User: The target is a ferrous iron transporter FeoA-like domain-containing protein from Chromatiaceae.

Target sequence: MDQRVSNPVQLTELPAGTAAMVSQIAGGRELRRKLRGLGIRLGSRIRIEHRRGSGLVVSSGSVRVALGGGIVDKLLVTPVEPDPPEQH

Starting antibody Fv, numbered sequentially along each chain: VH: EVKLEESGGGLVQPGGSMKLSCVASRFDLEFNFMNWVRQSPEKGLEWVAQIAVTVHNYATHYAESVKGRFTISRDDSKSSVYLQMNNLRAEDTGIYYCTGGQFENWGQGTLVTVSA VL: DIVMTQAAPSVPVTPGESVSISCRSSKSLQYSPNSNRLYWFLQRPGQSPQLLIYRASNRHSGVPDRFSGSGSGTAFTLRISRVEAEDVGVYYCMQDLQIPLTFGAGTKLELK

Modelled complex:
């Protein structure tokens, strides 16, 4: 039996190129409002594109979003398998 | 100010059942995995159970010592997490805490005493 | 299961002194090159645990900067500089690298 199920991790713990699903949002209503404005909510699939100072640039679908260091600490994710390539 | 408040503890005989509740205020429970952790003089702090959020189909995990006897559940509309405890044993005695938000938030604990 | 060991059950200290508390794990807690899945908690007498340090070296919001965490892999240290009376209590380490989550047995900080 595989007992290696981990808790959600911060985005900064994952390497660039990793696809992940937003699994927890550890901040309050104001943070969640900011994230929603960026198109990020619980269950969103995102990919880490690259680091930018204390923060990260992520993509969600075709949209790239810069996340500041304070936000990345509160956004917890679970790594997922990459989506299949689009065929059209 | 965030509050987690446990309730439902008390005295119970071995083999009995008890249900604990944890009510959150000013803490958005639906966005966080939640855990029960218990504490006794003999074993110290011991993780008991975890429940995930909706996007993970409320997946649950249990310590081996409680698997099959305890059930963690949640009702996000009531900002509550529960622990149903069946077939209780003396070694289940302890203070039970609910905790979440990457262990930033802990309740005050509720005492469970399993004694003949 | 990952066994968490705090070898010292208690550490006596004089107010103003600096102290270190050790924690070892039976398996590396390194999740990625810059991340170790290790937490420190303080439990003051009569209170529930409170988070001090997450992922080995990051202070939780509101924790005084006299608390610092360090270490990686299997060996970790919590340092408390200029100990104050309010720092009295039991310090626990915990890992969340894998299920089951496991705690050390605790180290009690006592004033001389």
């Amino acid at each position: 039996m595989d007992q290696r199920v981990s808790n959600p991790v911060q985005l900064t713990e994952l390497p660039a190129g990793t696809a992940a699903m937003v699994s927890q949002i550890a901040g309050g209503r104001e943070l969640r409002r900011k994230l929603r404005g960026l198109g990020i909510r619980l269950g969103s699939r995102i990919r880490i594109e690259h680091r930018r100072g204390s923060g990260l640039v992520v993509s969600s679908g075709s949209v790239r979003v810069a996340l500041g260091g304070g936000i990345v600490d509160k956004l917890l994710v679970t790594p997922v398998e990459p989506d299949p390539p689009e065929q059209h | 100010e965030v509050k987690l408040e446990e309730s439902g503890g008390g005295l119970v005989q071995p083999g009995g059942s008890m249900k604990l509740s944890c009510v959150a205020s000013r803490f958005d429970l639906e966005f966080n995995f939640m855990n029960w952790v218990r504490q006794s003089p003999e074993k110290g702090l011991e993780w008991v159970a975890q429940i995930a959020v909706t996007v993970h189909n409320y997946a649950t995990h249990y310590a081996e010592s409680v698997k099959g006897r305890f059930t963690i559940s949640r009702d996000d509309s009531k900002s509550s997490v529960y622990l149903q405890m069946n077939n209780l044993r003396a070694e289940d005695t302890g203070i039970y805490y609910c905790t979440g938000g990457q262990f930033e938030n802990w309740g005050q604990g509720t005492l469970v005493t399993v004694s003949a | 299961d990952i066994v968490m060991t705090q070898a010292a059950p208690s550490v006596p200290v004089t107010p103003g002194e600096s102290v270190s508390i050790s924690c070892r794990s039976s398996k590396s807690l390194q999740y990625s090159p810059n991340s170790n899945r290790l937490y420190w908690f303080l439990q003051r007498p009569g209170q529930s645990p409170q988070l001090l340090i997450y992922r080995a070296s990051n202070r939780h919001s509101g924790v005084p900067d006299r608390f610092s965490g360090s270490g990686s892999g299997t060996a970790f240290t919590l340092r408390i500089s200029r100990v104050e009376a309010e720092d009295v209590g039991v310090y626990y380490c915990m890992q969340d690298l894998q299920i089951p989550l496991t705690f050390g047995a605790g180290t009690k900080l006592e004033l001389k």

Model: Every structure and binding effect here is computed rather than measured.

User: Could tryptophan in place of heavy-chain Phe33, with glutamate in place of light-chain Arg37, give a tighter hold on the target?

Model: No, the predicted hold is looser. Arg37 forms a salt bridge with target Glu13 and hydrogen-bonds to the backbone of target Pro8. Glutamate loses both and brings like charges together, which probably outweighs tryptophan's added hydrogen bond to the target's Ser23 backbone.

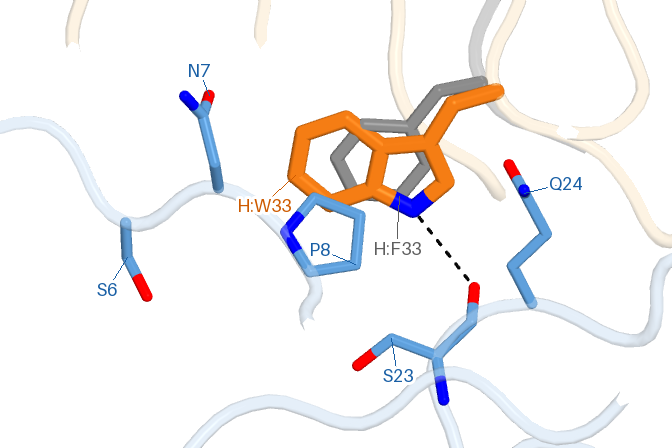
Tryptophan (orange, new) in place of heavy-chain Phe33 (gray, old), with target residues including Pro8, Ser23 and Gln24 in blue. In every panel, a dashed line is a polar contact in that particular model; the text goes by what most predictions agree on, which may be fewer bonds.

User: Do tyrosine in place of heavy-chain Asp28 and alanine in place of heavy-chain Phe31 leave binding unchanged?

Model: Yes, predicted binding is about the same, so the parent sequence stays. Tyrosine trades a salt bridge with target Arg32 for a hydrogen bond and reaches target Ile25. Alanine loses contact with Arg32 but still touches target Ile25 and Leu42, keeping the backbone hydrogen bond to Ile25.

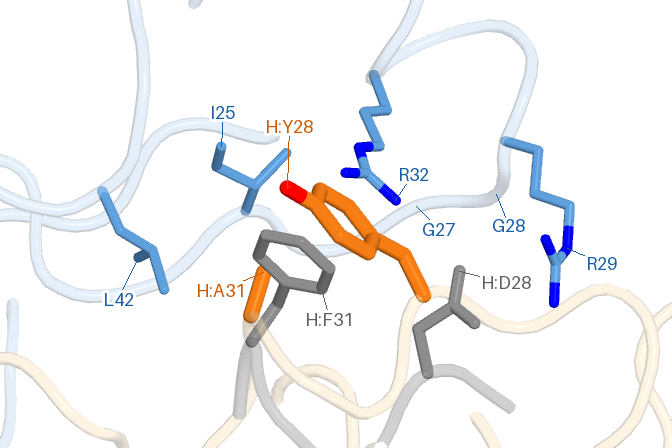
Heavy-chain tyrosine in place of Asp28 and alanine in place of Phe31, near target Ile25, Arg32 and Leu42.

User: How does leucine in place of heavy-chain Val55, with serine in place of light-chain Arg37, look for binding?

Model: Poor; predicted binding deteriorates sharply. Val55 rests against target Met21, Leu42 and Gly43, and Arg37 pairs with target Glu13. This variant cannot be placed reliably on the target, so losing that charge pair is only a possible cause.

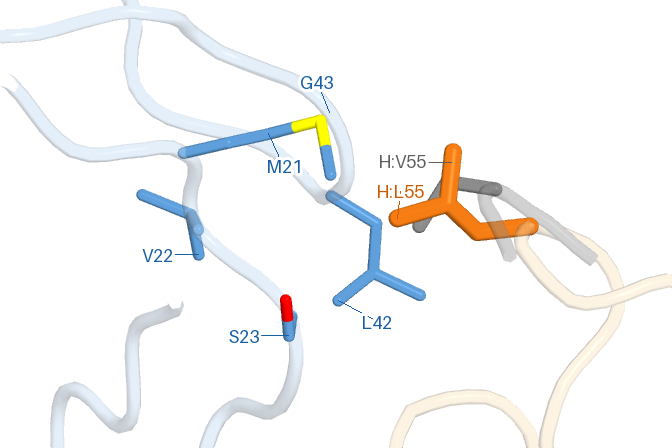
Leucine in place of heavy-chain Val55, with target Met21, Leu42 and Gly43.

User: Would leucine in place of heavy-chain Asn32 be a gain or a loss?

Model: A predicted gain, and this becomes the parent sequence. Asparagine only grazes target Gln24, Ile25 and Ala26, whereas leucine settles against Ala26, whose methyl group plausibly suits a nonpolar neighbor. Light-chain Asp96 also gains contact with target Asn7.

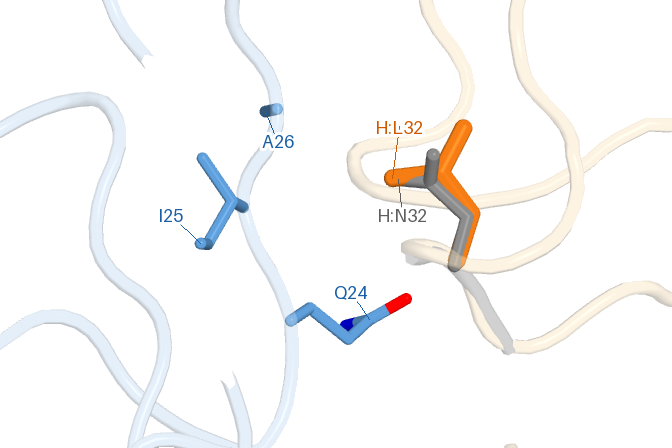
Leucine in place of heavy-chain Asn32, near target Gln24, Ile25 and Ala26.

User: Could asparagine in place of heavy-chain Phe31, with histidine in place of light-chain Arg37, tighten the hold?

Model: No, the modelled hold loosens. Asparagine keeps the backbone bond to target Ile25 but loses contact with target Arg32. Histidine hydrogen-bonds to target Glu13, without arginine's salt bridge or its bond to target Pro8. Either change could be responsible.

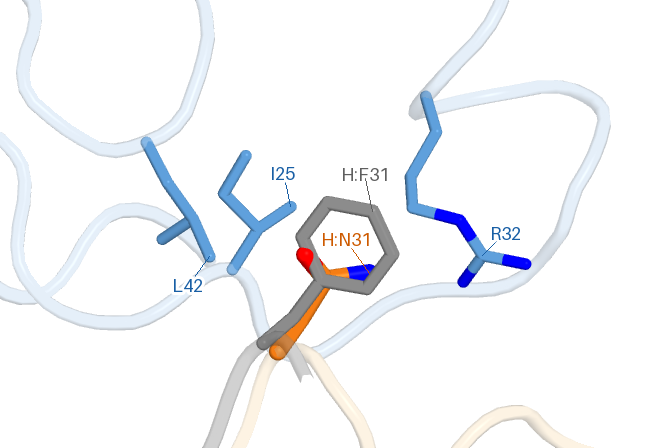
Asparagine in place of heavy-chain Phe31, near target Ile25, Arg32 and Leu42.

User: Is binding unchanged with glutamate in place of heavy-chain Asp28 and leucine in place of heavy-chain Phe31?

Model: Yes, roughly unchanged in the prediction, and neither is kept. Leucine preserves phenylalanine's contacts, suggesting the aromatic ring is dispensable. Of aspartate's salt bridges to target Arg29 and Arg32, glutamate retains the latter, and heavy-chain Glu30 now pairs with Arg32 too.

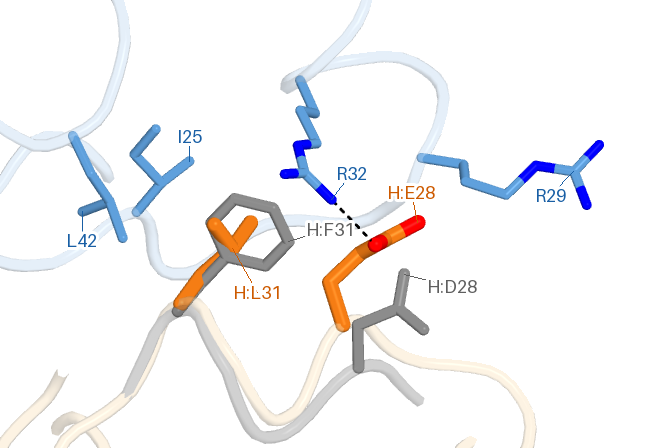
Heavy-chain glutamate in place of Asp28 and leucine in place of Phe31, near target Ile25, Arg29, Arg32 and Leu42.

User: How does arginine in place of heavy-chain Phe31 look, alongside glutamate in place of light-chain Asp96?

Model: Very poor; computed binding falls steeply. Arginine keeps the old contacts but puts positive charge beside target Arg32, a likely repulsion. Glutamate still touches target Asn7, but heavy-chain Gln50 loses its hydrogen bond there, which may also matter.

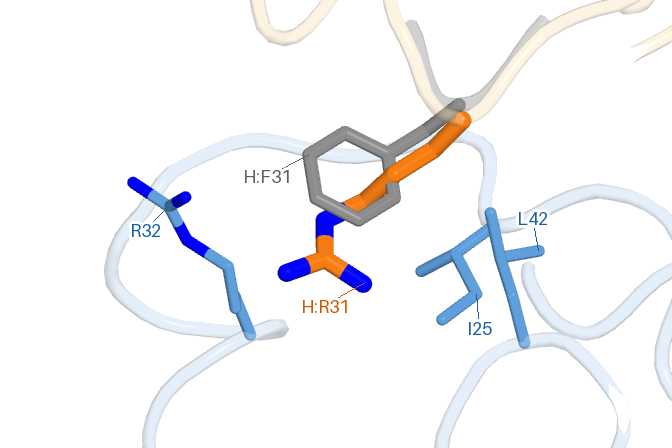
Arginine in place of heavy-chain Phe31, near target Ile25, Arg32 and Leu42.

User: Would methionine in place of heavy-chain Val55, with threonine in place of heavy-chain Gly101, be a gain or a loss?

Model: A large predicted loss. Methionine leaves target Leu42 for Met21 and Ser23, while heavy-chain His56 stops resting on those two, perhaps crowded out. Threonine hydrogen-bonds to target Gln24, which glycine hardly reaches, though it may also constrain the loop.

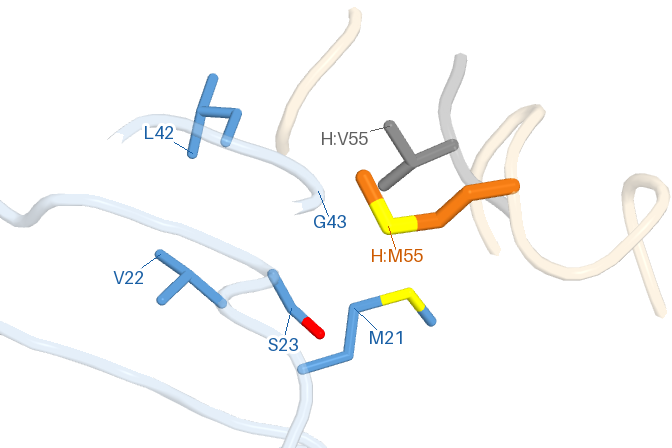
Methionine in place of heavy-chain Val55, near target Met21, Ser23, Leu42 and Gly43.

User: Could glutamate in place of heavy-chain Asp28, with serine in place of light-chain Arg55, strengthen the hold?

Model: No, the expected hold stays similar, and the parent sequence stands. Glutamate keeps the salt bridges to target Arg29 and Arg32. Serine gives up arginine's contacts with target Gln10 but hydrogen-bonds to target Glu13, while light-chain Tyr54 meets Gln10, possibly compensating.

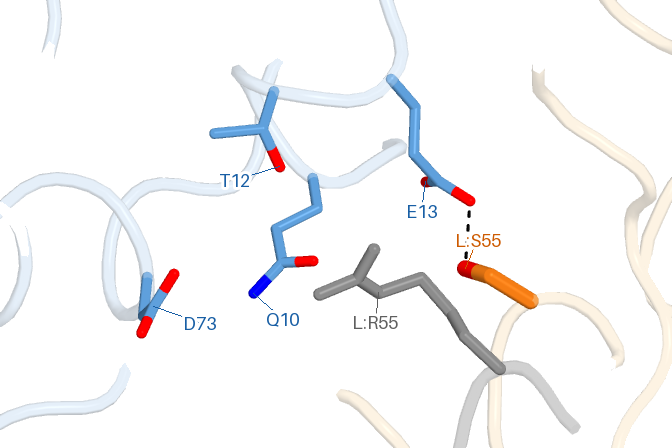
Serine in place of light-chain Arg55, near target Gln10, Glu13 and Asp73.

User: Do aspartate in place of heavy-chain Phe31 and proline in place of heavy-chain Gln102 leave binding unchanged?

Model: No, predicted binding goes up, and both enter the parent sequence. Aspartate keeps the contacts with target Ile25 and Leu42 and, like heavy-chain Glu30, gains a salt bridge to target Arg32. Proline touches target Leu76 as glutamine does and may stiffen the loop, while light-chain Tyr54 gains a hydrogen bond to target Asp73. Neither change can claim the credit alone.

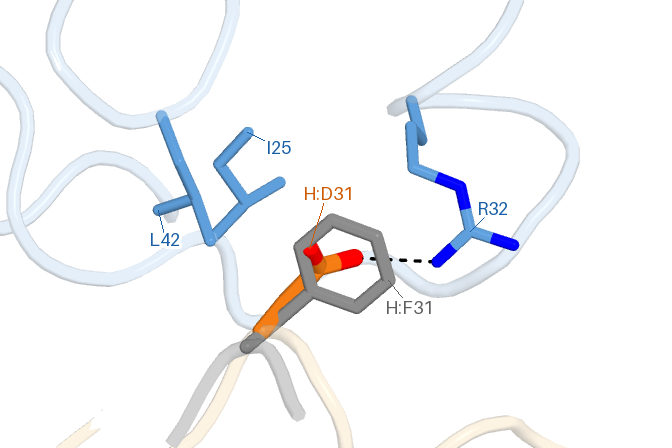
Aspartate in place of heavy-chain Phe31, near target Ile25, Arg32 and Leu42.

User: How do asparagine in place of heavy-chain Leu32 and isoleucine in place of heavy-chain Pro102 look?

Model: Poor; modelled binding weakens. Asparagine exchanges leucine's contact with target Ala26 for a hydrogen bond to the target's Ile25 backbone, undoing an earlier favorable change. Isoleucine still touches target Leu76, though it lacks proline's rigid ring.

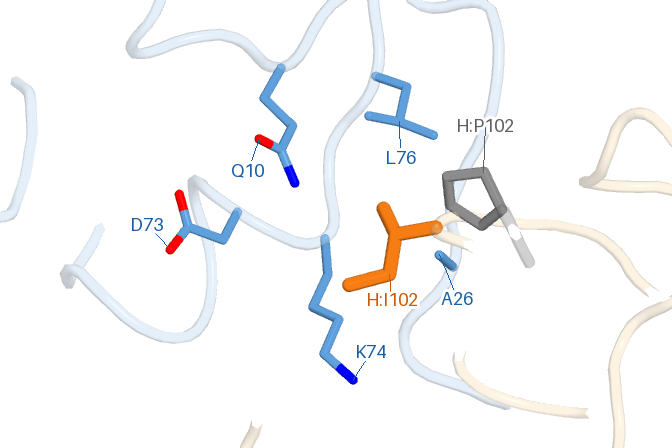
Isoleucine in place of heavy-chain Pro102, near target Ala26, Asp73 and Leu76.

User: Would glutamate in place of heavy-chain Pro102 be a gain or a loss on its own?

Model: A predicted loss. Glutamate keeps contact with target Leu76 and adds a hydrogen bond to target Gln10, but light-chain Tyr54 loses its contacts with target Gln10 and Asp73. Proline may therefore help by accommodating neighboring contacts.

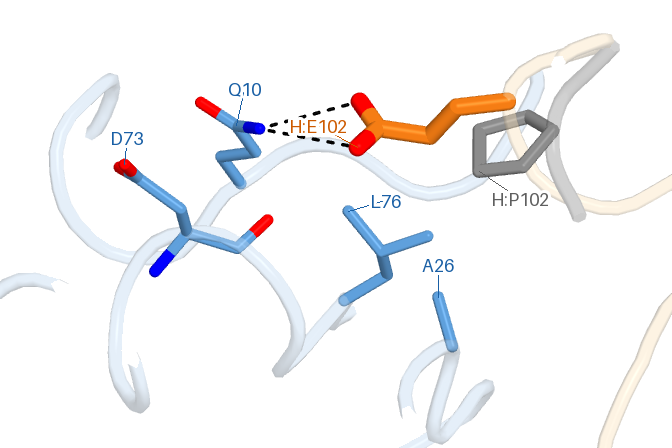
Glutamate in place of heavy-chain Pro102, near target Gln10, Asp73 and Leu76.

User: Could threonine in place of heavy-chain Phe33, with tyrosine in place of light-chain Ile99, give a tighter hold?

Model: No, a looser one is predicted. Threonine adds a hydrogen bond to target Gln24 but loses phenylalanine's contact with target Pro8. Tyrosine lies against target Val5 and Ser6, swapping a bond to Val5's backbone for one to Ser6's. The lost contact with Pro8 may matter, but this variant does not isolate it.

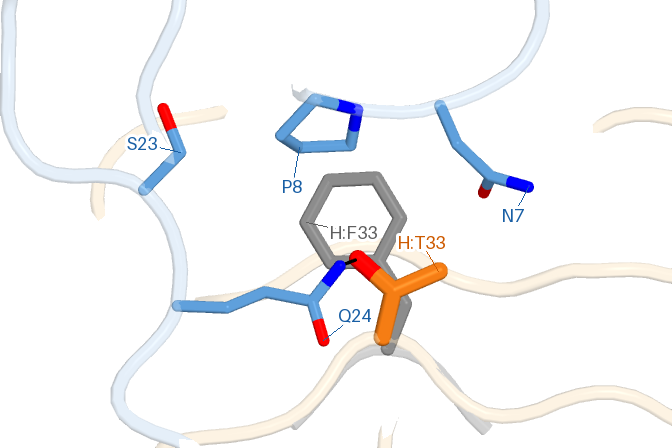
Threonine in place of heavy-chain Phe33, near target Pro8, Ser23 and Gln24.

User: Does glycine in place of heavy-chain Asp31 leave binding unchanged?

Model: No, computed binding drops a long way. Glycine loses the salt bridge to target Arg32, the close fit against target Ile25 and Leu42, and even the backbone bond to Ile25. Alanine retains that bond, so having a side chain probably helps hold this backbone in position.

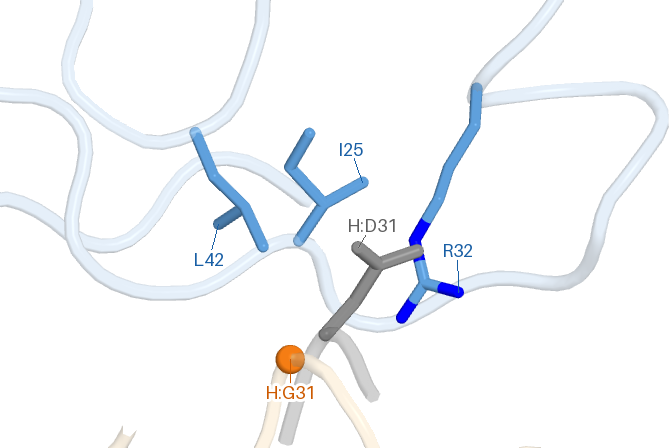
Glycine in place of heavy-chain Asp31, near target Ile25, Arg32 and Leu42.

User: How do valine in place of heavy-chain Asp31 and threonine in place of heavy-chain Val53 look?

Model: Promising: predicted binding improves, and both join the parent sequence. Valine gives up the salt bridge but fits against target Ile25, Arg32 and Leu42, with the backbone bond intact. Where Val53 scarcely reaches the target, threonine hydrogen-bonds to its Ser23 backbone and touches its Leu42. Either change could drive the gain, which comes despite heavy-chain Leu32 leaving target Ala26.

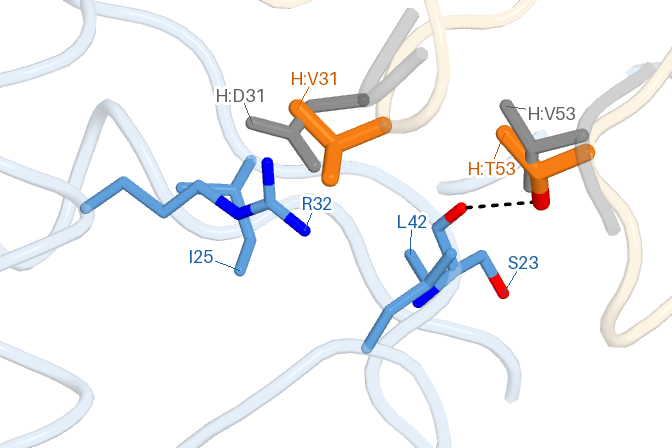
Heavy-chain valine in place of Asp31 and threonine in place of Val53, near target Ser23, Ile25, Arg32 and Leu42.

User: Would aspartate in place of light-chain Tyr31 be a gain or a loss?

Model: A loss, as modelled. Tyrosine covers target Val9, Glu13 and Leu14, whereas aspartate only brushes Val9, and light-chain Ser32 loses its bond to the Glu13 backbone. A short acid seems ill suited to this partly nonpolar, partly acidic patch.

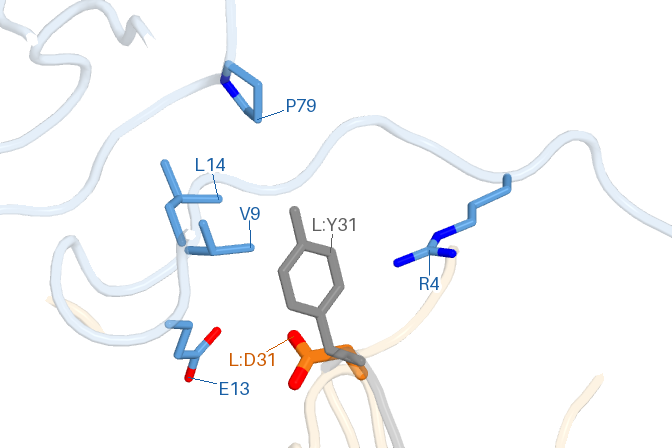
Aspartate in place of light-chain Tyr31, near target Val9, Glu13 and Leu14.

User: Which design comes out best overall?

Model: The one carrying heavy-chain Val31, Leu32, Thr53 and Pro102, with the light chain unaltered. It is predicted to bind far better than the start, with a confidently modelled interface.

Its sequence: VH: EVKLEESGGGLVQPGGSMKLSCVASRFDLEVLFMNWVRQSPEKGLEWVAQIATTVHNYATHYAESVKGRFTISRDDSKSSVYLQMNNLRAEDTGIYYCTGGPFENWGQGTLVTVSA VL: DIVMTQAAPSVPVTPGESVSISCRSSKSLQYSPNSNRLYWFLQRPGQSPQLLIYRASNRHSGVPDRFSGSGSGTAFTLRISRVEAEDVGVYYCMQDLQIPLTFGAGTKLELK

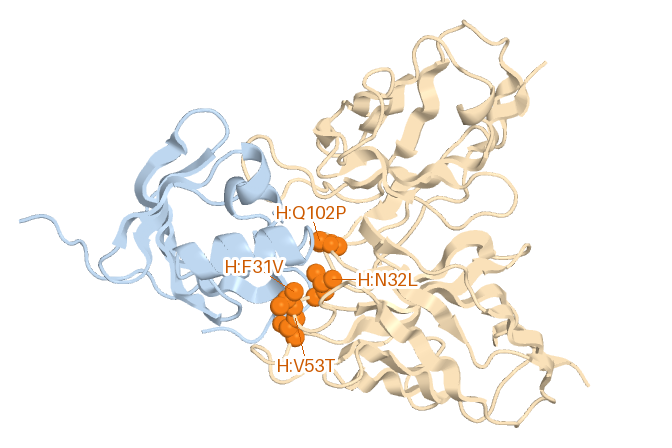
The final complex, with the target pale blue, the binder pale orange and side chains differing from the start as orange spheres.

User: What does this target want from a binder?

Model: The predictions favor a heavy-chain residue 31 that keeps its backbone bond to target Ile25 and touches target Leu42, as valine and aspartate do. Nearby, acidic heavy-chain residues 28 and 30 complement target Arg29 and Arg32. The favored heavy chain also has nonpolar Leu32, aromatic Phe33 against target Pro8, Thr53 and His56 hydrogen-bonding to target Ser23, compact Val55, and Pro102 against target Leu76. On the light chain, the predictions favor aromatic Tyr31 over target Val9 and Leu14, and positive Arg37 beside target Glu13.

They argue against glycine at heavy-chain 31, glutamate at heavy-chain 102 and aspartate at light-chain 31. Less certainly, since these changes come paired with others, they disfavor arginine at heavy-chain 31, longer side chains at heavy-chain 55, and replacing heavy-chain Phe33 or light-chain Arg37.